Biochemist: The target is a DUF2384 domain-containing protein from Bacteroidota: MSTITKPQIQQLQTICSGKFRNREERLEAISEMMGVEVNSITELNRLQADELIYFFNTGKTLDHSSWALFDKYNTQHKTVLSLCHQLGWVQEANPHFVDLQRLGGWLKSDRSPVKLPLKEMNRTELSKIIFALQNILKSNYK

The starting design is a 78-residue minibinder: MSEERRELIEELKEKLSPEEFEEIMRVLKELEEYMSEEEMIQLIIQILWLFEWIFYAGISISYVIEALRAILRARKRQ

Computed backbone of the complex, before any changes:
């Protein structure tokens, strides 16, 4: 579990103070860039902070979908896709297709029990992901 | 076109009538200009898994084609 470092926090605060008018604008932009809702820069982990700093320094967009690539023959991947549909993690253009940027961003966040691309996870690790997604789904029921 | 995509397309062809397959392939071919190879592979995987669920739920091929055209319109807009 690699937490954000003080130098990363300072660097991001410096960059953001020059780019955004207020906290709300800053966090909305960061959430869009990271594929997940971010309510404070300190919620980012070291990986997310490194990627965000890289974006600010280079202007190159972040590709979270590379972590959410499915193997056609992996039944646990199929279960993950089904859970994403139930969670509403779907594309704005067409809700029949899962938003891989959102899934990938979530996998990189501290809310994921395993911070690896799906294709790099073994059976036990994928079981942890499935359990975590099922728990999110249960908490979303009203 | 990668070997993985070719295999997925063959599976798709097996699930569809010749007319349905041709119609889907026409839209997928247009999408190639706006998607990477990896994006195309993932889209086809999702289509194949939707057909497994659609068979049980009774959703038609025209529904999938409309979904693909919506994605195409979104990609052209940017």
């Amino acid at each position: 579990m690699s937490t954000i470092t003080k130098p990363q926090i300072q660097q991001l605060q410096t960059i953001c103070s020059g780019k955004f008018r207020n906290r709300e604008e800053r966090l909305e932009a960061i959430s869009e860039m990271m594929g997940v809702e971010v309510n404070s820069i300190t919620e980012l982990n070291r990986l997310q902070a490194d990627e965000l700093i890289y974006f600010f320094n280079t202007g190159k967009t972040l590709d979270h979908s590379s972590w959410a690539l499915f193997d056609k023959y992996n039944t646990q991947h199929k279960t993950v896709l089904s859970l994403c549909h139930q969670l509403g993690w779907v594309q704005e253009a067409n809700p029949h297709f899962v938003d891989l940027q959102r899934l990938g961003g979530w996998l990189k966040s501290d809310r994921s029990p395993v911070k690896l691309p799906l294709k790099e996870m073994n059976r036990t690790e994928l079981s942890k992901i499935i359990f975590a997604l099922q728990n999110i789904l249960k908490s979303n029921y009203k | 076109m990668s070997e993985e995509r070719r295999e997925l397309i063959e599976e798709l062809k097996e699930k569809l009538s010749p007319e349905e397959f041709e119609e889907i392939m026409r839209v997928l071919k247009e999408l190639e200009e706006y998607m990477s190879e990896e994006e195309m592979i993932q889209l086809i995987i999702q289509i194949l898994w939707l057909f497994e669920w659609i068979f049980y739920a009774g959703i038609s091929i025209s529904y999938v084609i409309e979904a693909l055209r919506a994605i195409l319109r979104a990609r052209k807009r940017q």

Where do they meet?

Structural biologist: Every structure and every effect on binding here comes from computed models of the complex, not from measurement. The target offers a hydrophobic surface made of L69, F70, L81, F97 and L100, with the lysines K72 and K78 alongside. Binder helix 3 lies across it, presenting Q42, I45, Q46, W49 and E52. Helix 1 reaches target K72, and helix 4 meets the target loop carrying N94, H96 and F97.

Biochemist: With that as the baseline, what does the first step, Q46Y, W53L and E66N, do?

Structural biologist: It is expected to be a much weaker binder. Binder Q46 normally hydrogen-bonds to the backbone of target V98, W53 covers target L81, S82 and H85, and E66 has no steady partner. The variant cannot be placed reliably. Losing the glutamine amide may matter, but the substitutions are not separated.

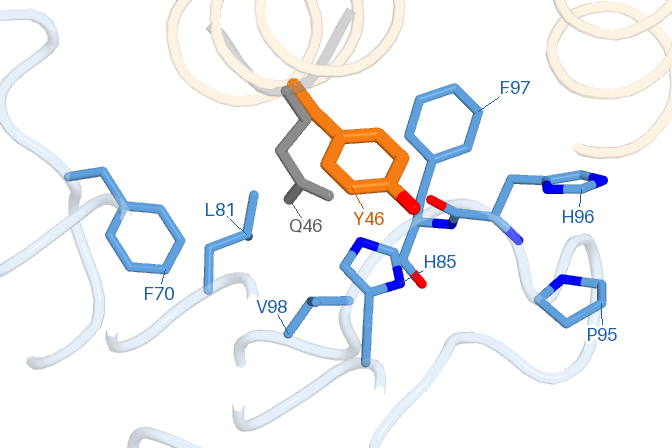
Q46Y is overlaid on the baseline pose near target L81, F97 and V98, with the old side chain gray, the new one orange and target residues blue. In every panel, a dashed line is a polar contact in that particular model; the text goes by what most predictions agree on, which may be fewer bonds.

Biochemist: What about E52V, Y63F and I71L?

Structural biologist: They underperform badly in silico, with no dependable binding geometry. Valine cannot keep binder E52's salt bridge to target K78. The other two substitutions alter side chains resting on target N94, H96 and F97, so either region could be responsible.

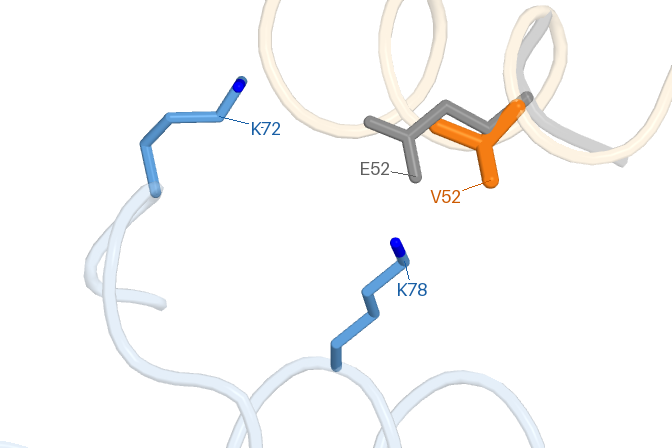
E52V is overlaid on the baseline pose beside target K72 and K78.

Biochemist: And E11W with W49Y?

Structural biologist: A weaker binder is expected. Binder W49 spans target F70, K72, H77, K78 and L81, whereas tyrosine reaches only L81 and S82, hydrogen-bonding to the latter. Binder position 11 trades its salt bridge with target K72 for packing against K72 and Y73. The new contacts apparently do not repay the losses.

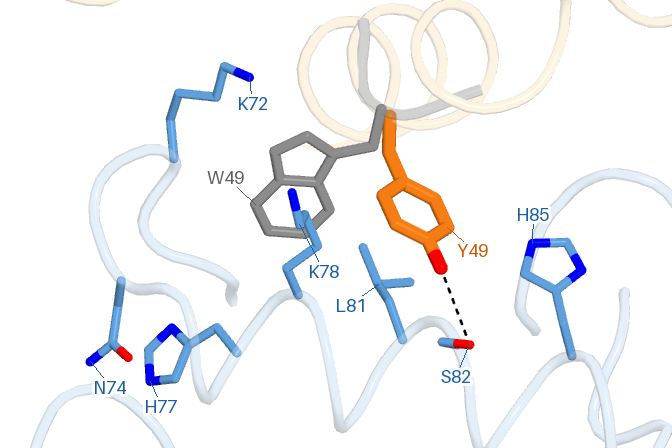
W49Y is shown among target H77, K78, L81 and S82.

Biochemist: How do I45A, I47R and L48W fare?

Structural biologist: They underperform by a wide margin in silico, and the placement becomes uncertain. In the baseline, I45 rests on target F70 and K72, I47 meets target F97, and L48 grazes target K72. Removing hydrophobic bulk, introducing charge and adding a large ring could each disturb that fit.

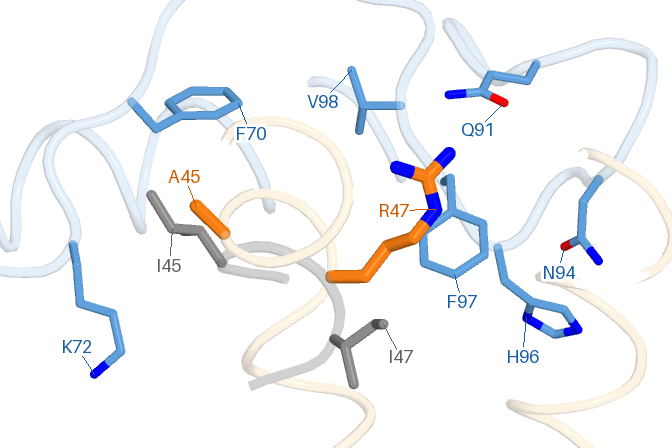
I47R and I45A are overlaid on the baseline pose near target F70, K72 and F97.

Biochemist: What comes of Q42Y, Q46L and W49N?

Structural biologist: This is expected to be a far weaker binder, and it finds no convincing position. Binder Q42 and Q46 ordinarily hydrogen-bond to the target backbone at F70 and V98. Both amides disappear along with the broad tryptophan ring, so blame cannot be assigned.

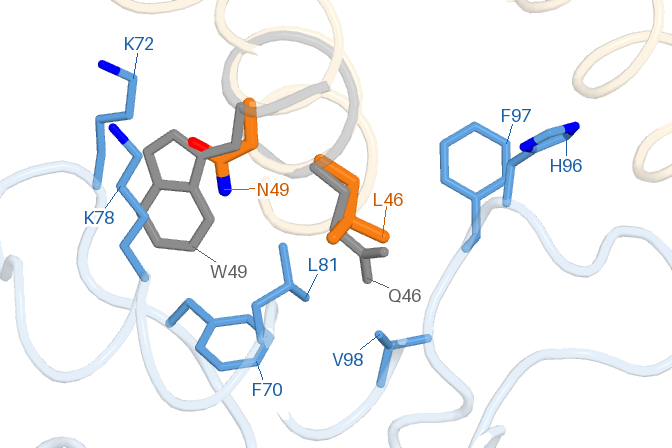
W49N and Q46L are overlaid on the baseline pose near target F70, L81 and V98.

Biochemist: Suppose Q46L comes with E11R instead?

Structural biologist: Again the design strongly underperforms in silico, without a reliable pose. Leucine is hydrophobic like target L81 and F97, but its side chain cannot bond to the V98 backbone. Arginine puts a positive charge where binder E11 pairs with target K72, plausibly causing repulsion.

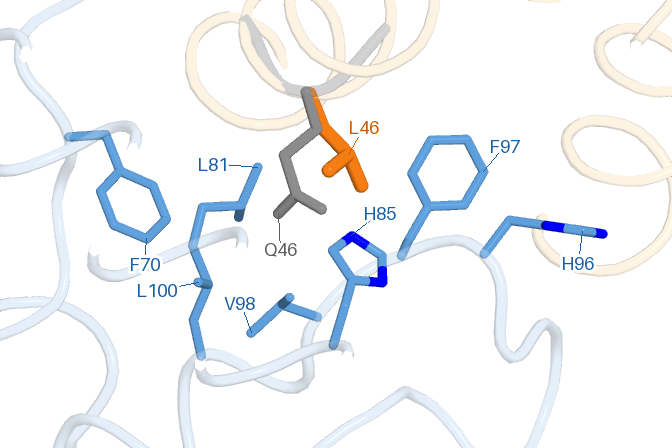
Q46L is overlaid on the baseline pose beside target L81, F97 and V98.

Biochemist: What happens with E11K, L48Y and E52R?

Structural biologist: Much weaker binding is expected. Both binder glutamates that pair with target K72 and K78 become positive, while tyrosine adds bulk near K72. Repulsion is a reasonable inference, although the model is too uncertain to show new contacts.

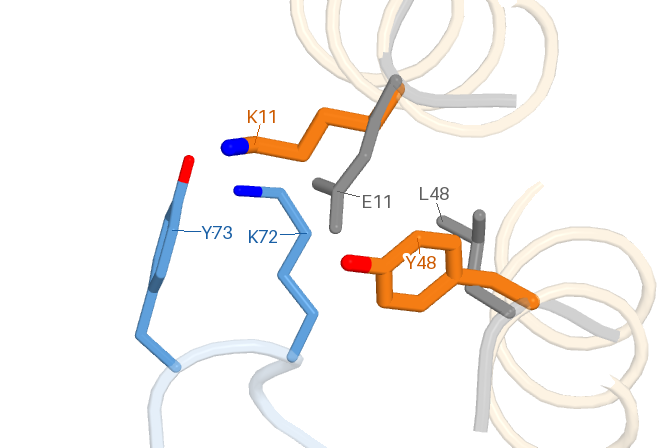
E11K and L48Y are shown near target K72 and Y73.

Biochemist: And L43I with F55P?

Structural biologist: This pair outperforms the baseline in silico, and both substitutions carry forward. Binder residue 43 touches target F97 before and after, and residue 55 has no stable target contact either way. Proline can reshape a helix, but the contacts do not explain the gain.

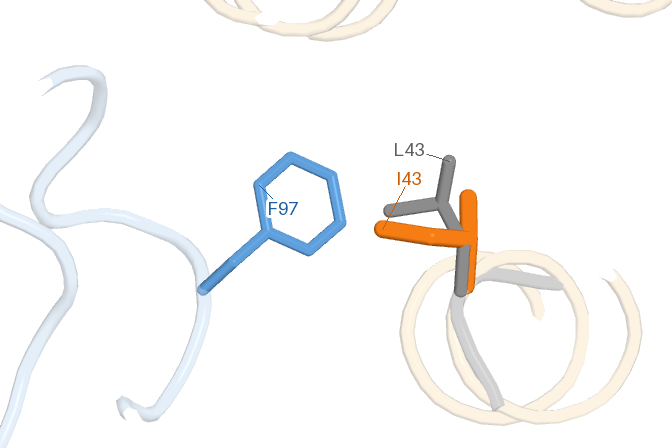
L43I is shown beside target F97.

Biochemist: From that baseline, what do Q42M and Q46R do?

Structural biologist: They are expected to give a much weaker binder, with no well-defined placement. Methionine lacks the amide that bonds to the backbone of target F70. Arginine can donate hydrogen bonds, but its length and charge may fit poorly beside target V98.

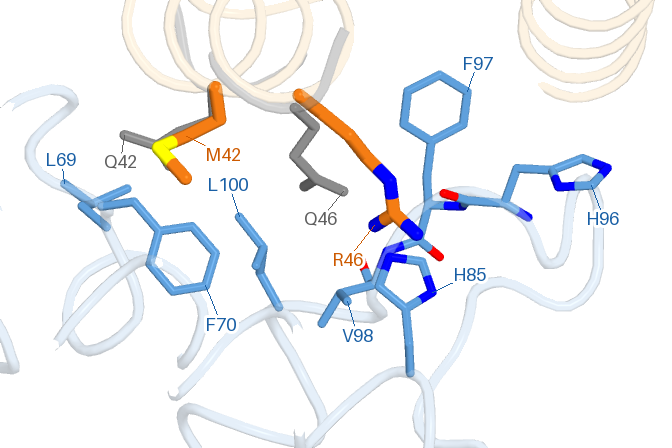
Q46R and Q42M are overlaid on the baseline pose near target F70, V98 and L100.

Biochemist: How about Q42N and E52W?

Structural biologist: That step underperforms heavily in silico. Binder N42 still bonds to the backbone of target F70 and adds a bond to A68, though it stops packing against F70. Binder W52 gains no steady contact in exchange for the salt bridge to target K78, and binder I71 leaves target N94. Backbone bonding alone seems insufficient.

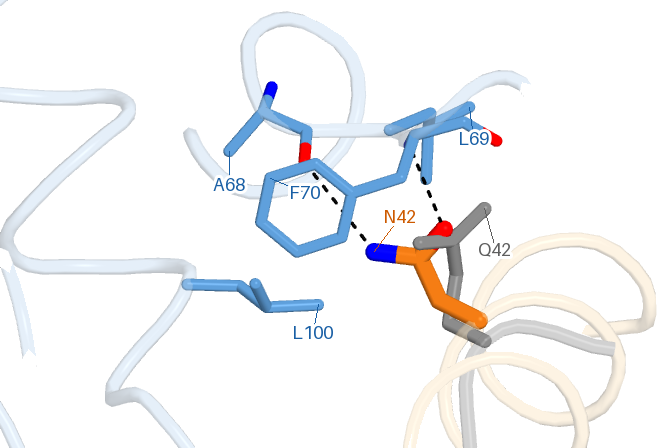
Q42N is shown with target A68, L69, F70 and L100.

Biochemist: What follows from W49S and I71F?

Structural biologist: The variant is expected to be a weaker binder. Serine only brushes target L81, giving up the tryptophan's extensive coverage, which is the likelier cause. Binder F71 also changes things, meeting target Q91 and F97 while binder L68 loses contact with F97.

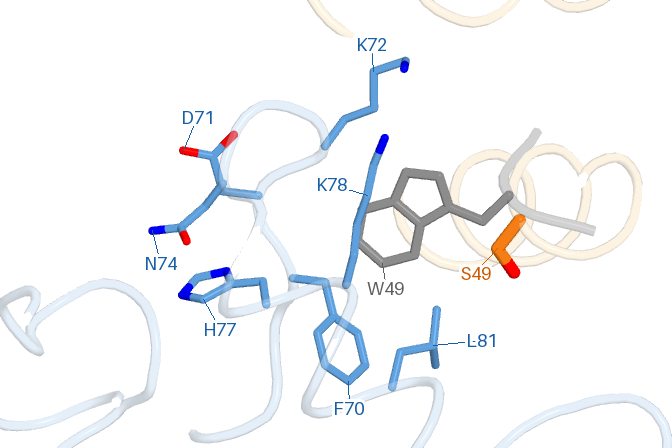
W49S is shown among target F70, K72, H77, K78 and L81.

Biochemist: And I45L with E52K?

Structural biologist: They underperform severely in silico, leaving the pose unresolved. Leucine changes the branching against target F70 and K72, while lysine reverses the charge facing target K78. Every replacement of binder E52 so far accompanies a large predicted loss, suggesting that its salt bridge matters.

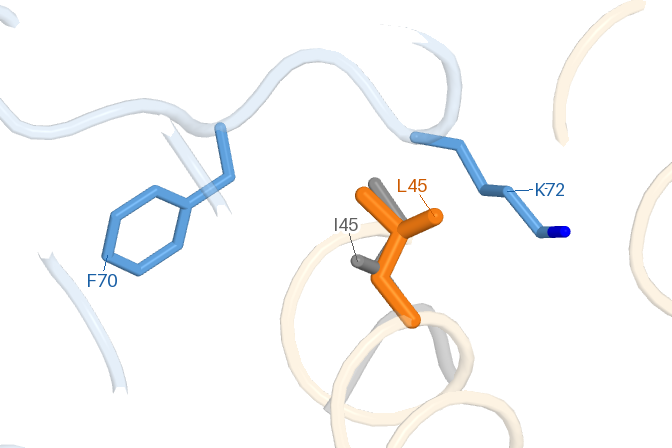
I45L is overlaid on the baseline pose beside target F70 and K72.

Biochemist: What do E4Q and W49E give?

Structural biologist: A far weaker binder is expected, with no trustworthy placement. Binder E4 only skims target K119, so suspicion falls on position 49. Despite the neighboring target lysines, a carboxylate apparently cannot replace a large aromatic surface.

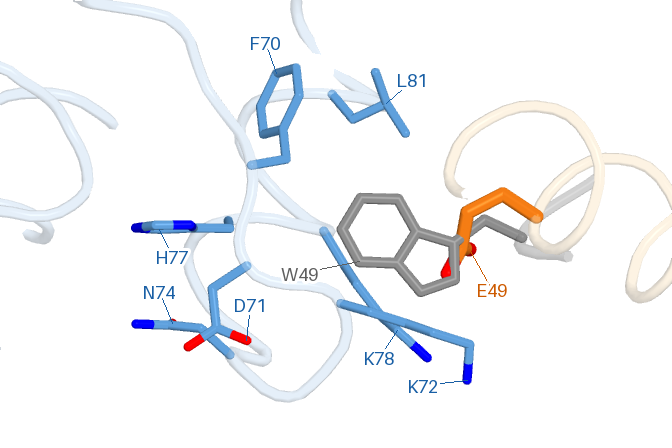
W49E is shown among target F70, K72, K78 and L81.

Biochemist: How do I43Q and I71T compare?

Structural biologist: Together they are expected to make a stronger binder, which becomes the baseline. Binder Q43 keeps the contact with target F97. The smaller T71 only grazes target Q91, N94 and F97, where isoleucine packs against the latter two. A small polar group may suit that partly polar loop, but these contacts offer no clear explanation.

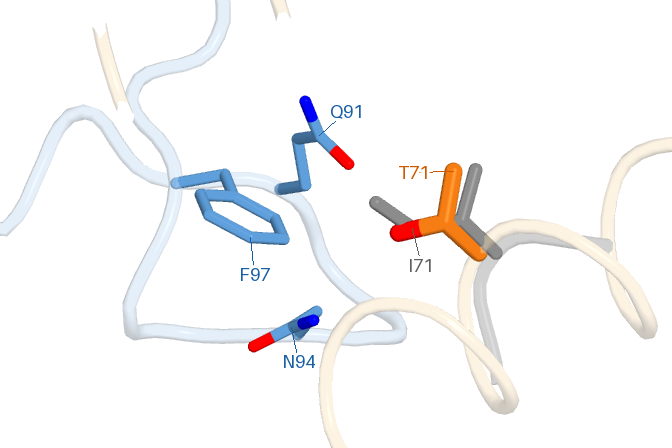
I71T is shown near target Q91, N94 and F97.

Biochemist: What about E7R, I47V and I61V?

Structural biologist: This step outperforms the baseline in silico, and all three are kept. Binder V47 still lies against target F97, while R7 and V61 have no steady target partner. Binder E11 gains a hydrogen bond to target Y73, which the old E7 only brushes. That bond may help, though no single substitution can take the credit.

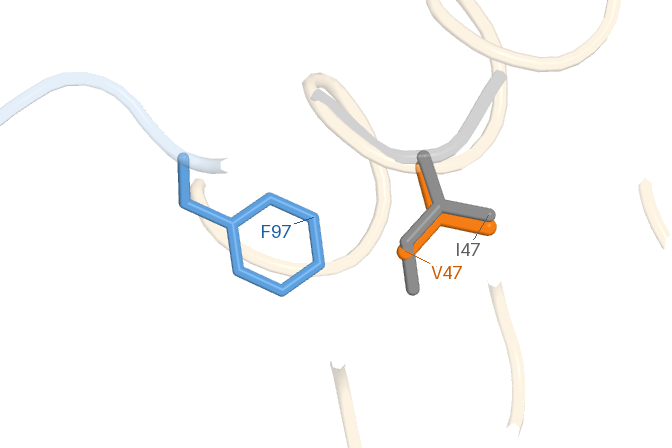
I47V is shown beside target F97.

Biochemist: And E11D, A70K and A74Q?

Structural biologist: They roughly match the baseline in silico and are not kept. Binder D11 retains the salt bridge to target K72 but loses the bond to Y73. Binder K70 and Q74 turn glancing contacts into packing against target N94 and A93. These effects may cancel, or each may be minor.

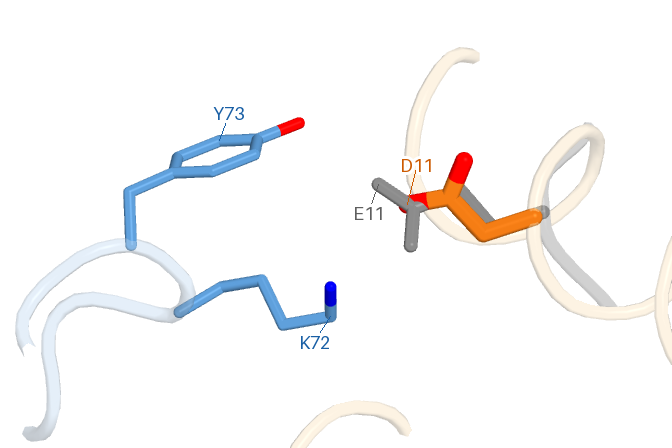
E11D is shown with target K72 and Y73.

Biochemist: What is the effect of L50M, Y56K and A74Q?

Structural biologist: Predicted binding is about the same, so the baseline stands. Binder M50 meets target F97 more fully than leucine does, Q74 rests on target A93, and position 56 still has no regular partner. Extra contact here brings no evident benefit.

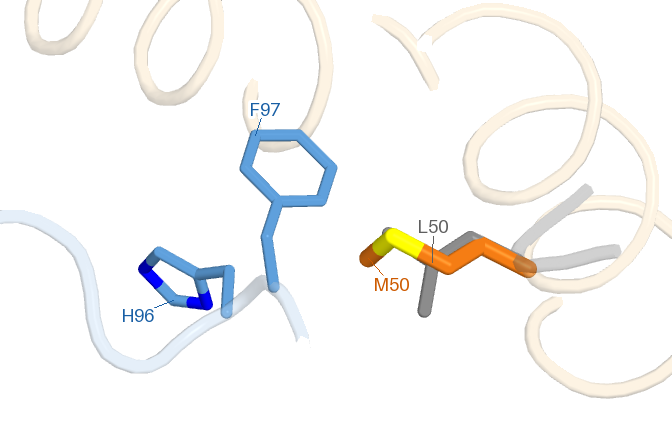
L50M is shown near target H96 and F97.

Biochemist: And E11D together with L50M?

Structural biologist: The pair performs about equally in silico and is not adopted. Binder D11 now only skims target K72 and Y73, M50 packs against target F97, and Q46 loses its packing on target V98. The salt bridge at position 11 therefore seems dispensable in this combination.

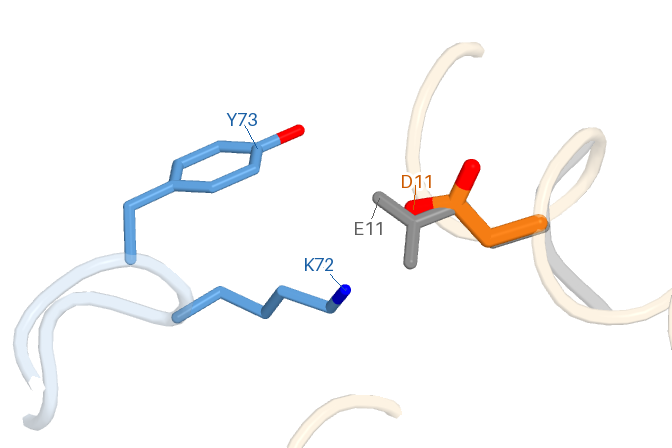
E11D is shown beside target K72 and Y73.

Biochemist: How do R7Q, L8R and L68E fare?

Structural biologist: They underperform in silico. Binder R8 keeps the contact with target K72 and adds a hydrogen bond to Y73, while position 7 remains unengaged. Binder E68 still touches target F97, but binder A67 loses target H96. A carboxylate against phenylalanine, or arginine beside lysine, may cost more than the new bond returns.

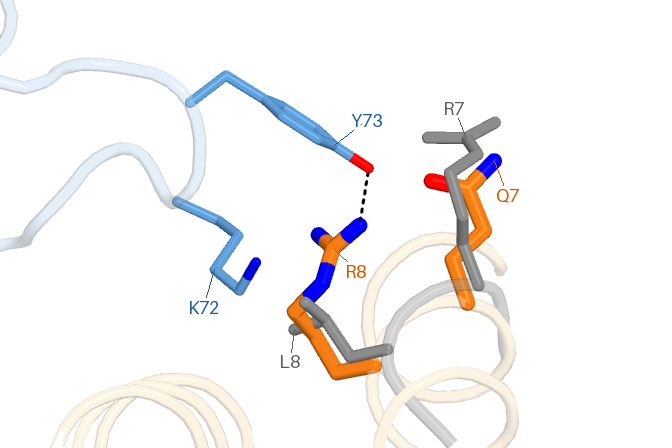
L8R and R7Q are shown near target K72 and Y73.

Biochemist: Which design is best overall?

Structural biologist: The baseline carrying E7R, L43Q, I47V, F55P, I61V and I71T, which is expected to be a much stronger binder than the start. In its model, binder T71 and the backbone of A67 hydrogen-bond to target N94, and binder Y63 bonds to target H96. Its sequence is: MSEERRRLIEELKEKLSPEEFEEIMRVLKELEEYMSEEEMIQQIIQVLWLFEWIPYAGISVSYVIEALRATLRARKRQ

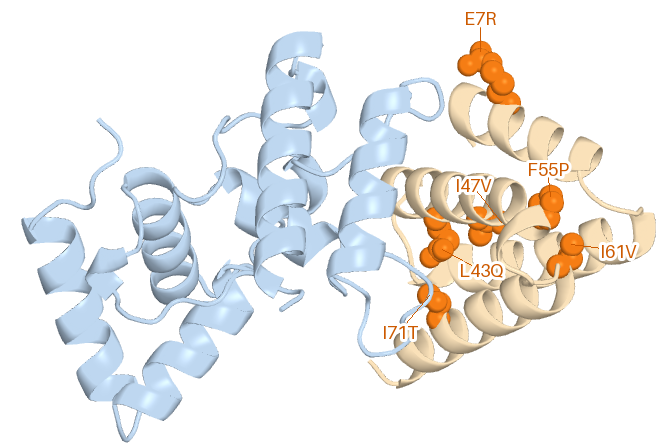
The whole complex is shown with the target pale blue, the binder pale orange and side chains that differ from the start as orange spheres.

Biochemist: So what does this target want from a binder?

Structural biologist: Substitutions always come in groups here, so preferences at single positions are inferences. The predictions favor a helix 3 with glutamines at 42 and 46 bonding to the target backbone at F70 and V98, isoleucine at 45 against target F70, and tryptophan at 49 spread over the surface between target F70 and L81. They also favor glutamate at 52 opposite target K78, and an acidic residue at 11, where aspartate is tolerated.

Around target F97, they favor hydrophobic side chains at binder 47 and 68, while accepting glutamine at 43 and a small polar threonine at 71, next to target N94. They disfavor designs that face the target's lysines with positive charges at 11 or 52, shrink W49, replace Q42 or Q46, or put a charge at 47 or 68.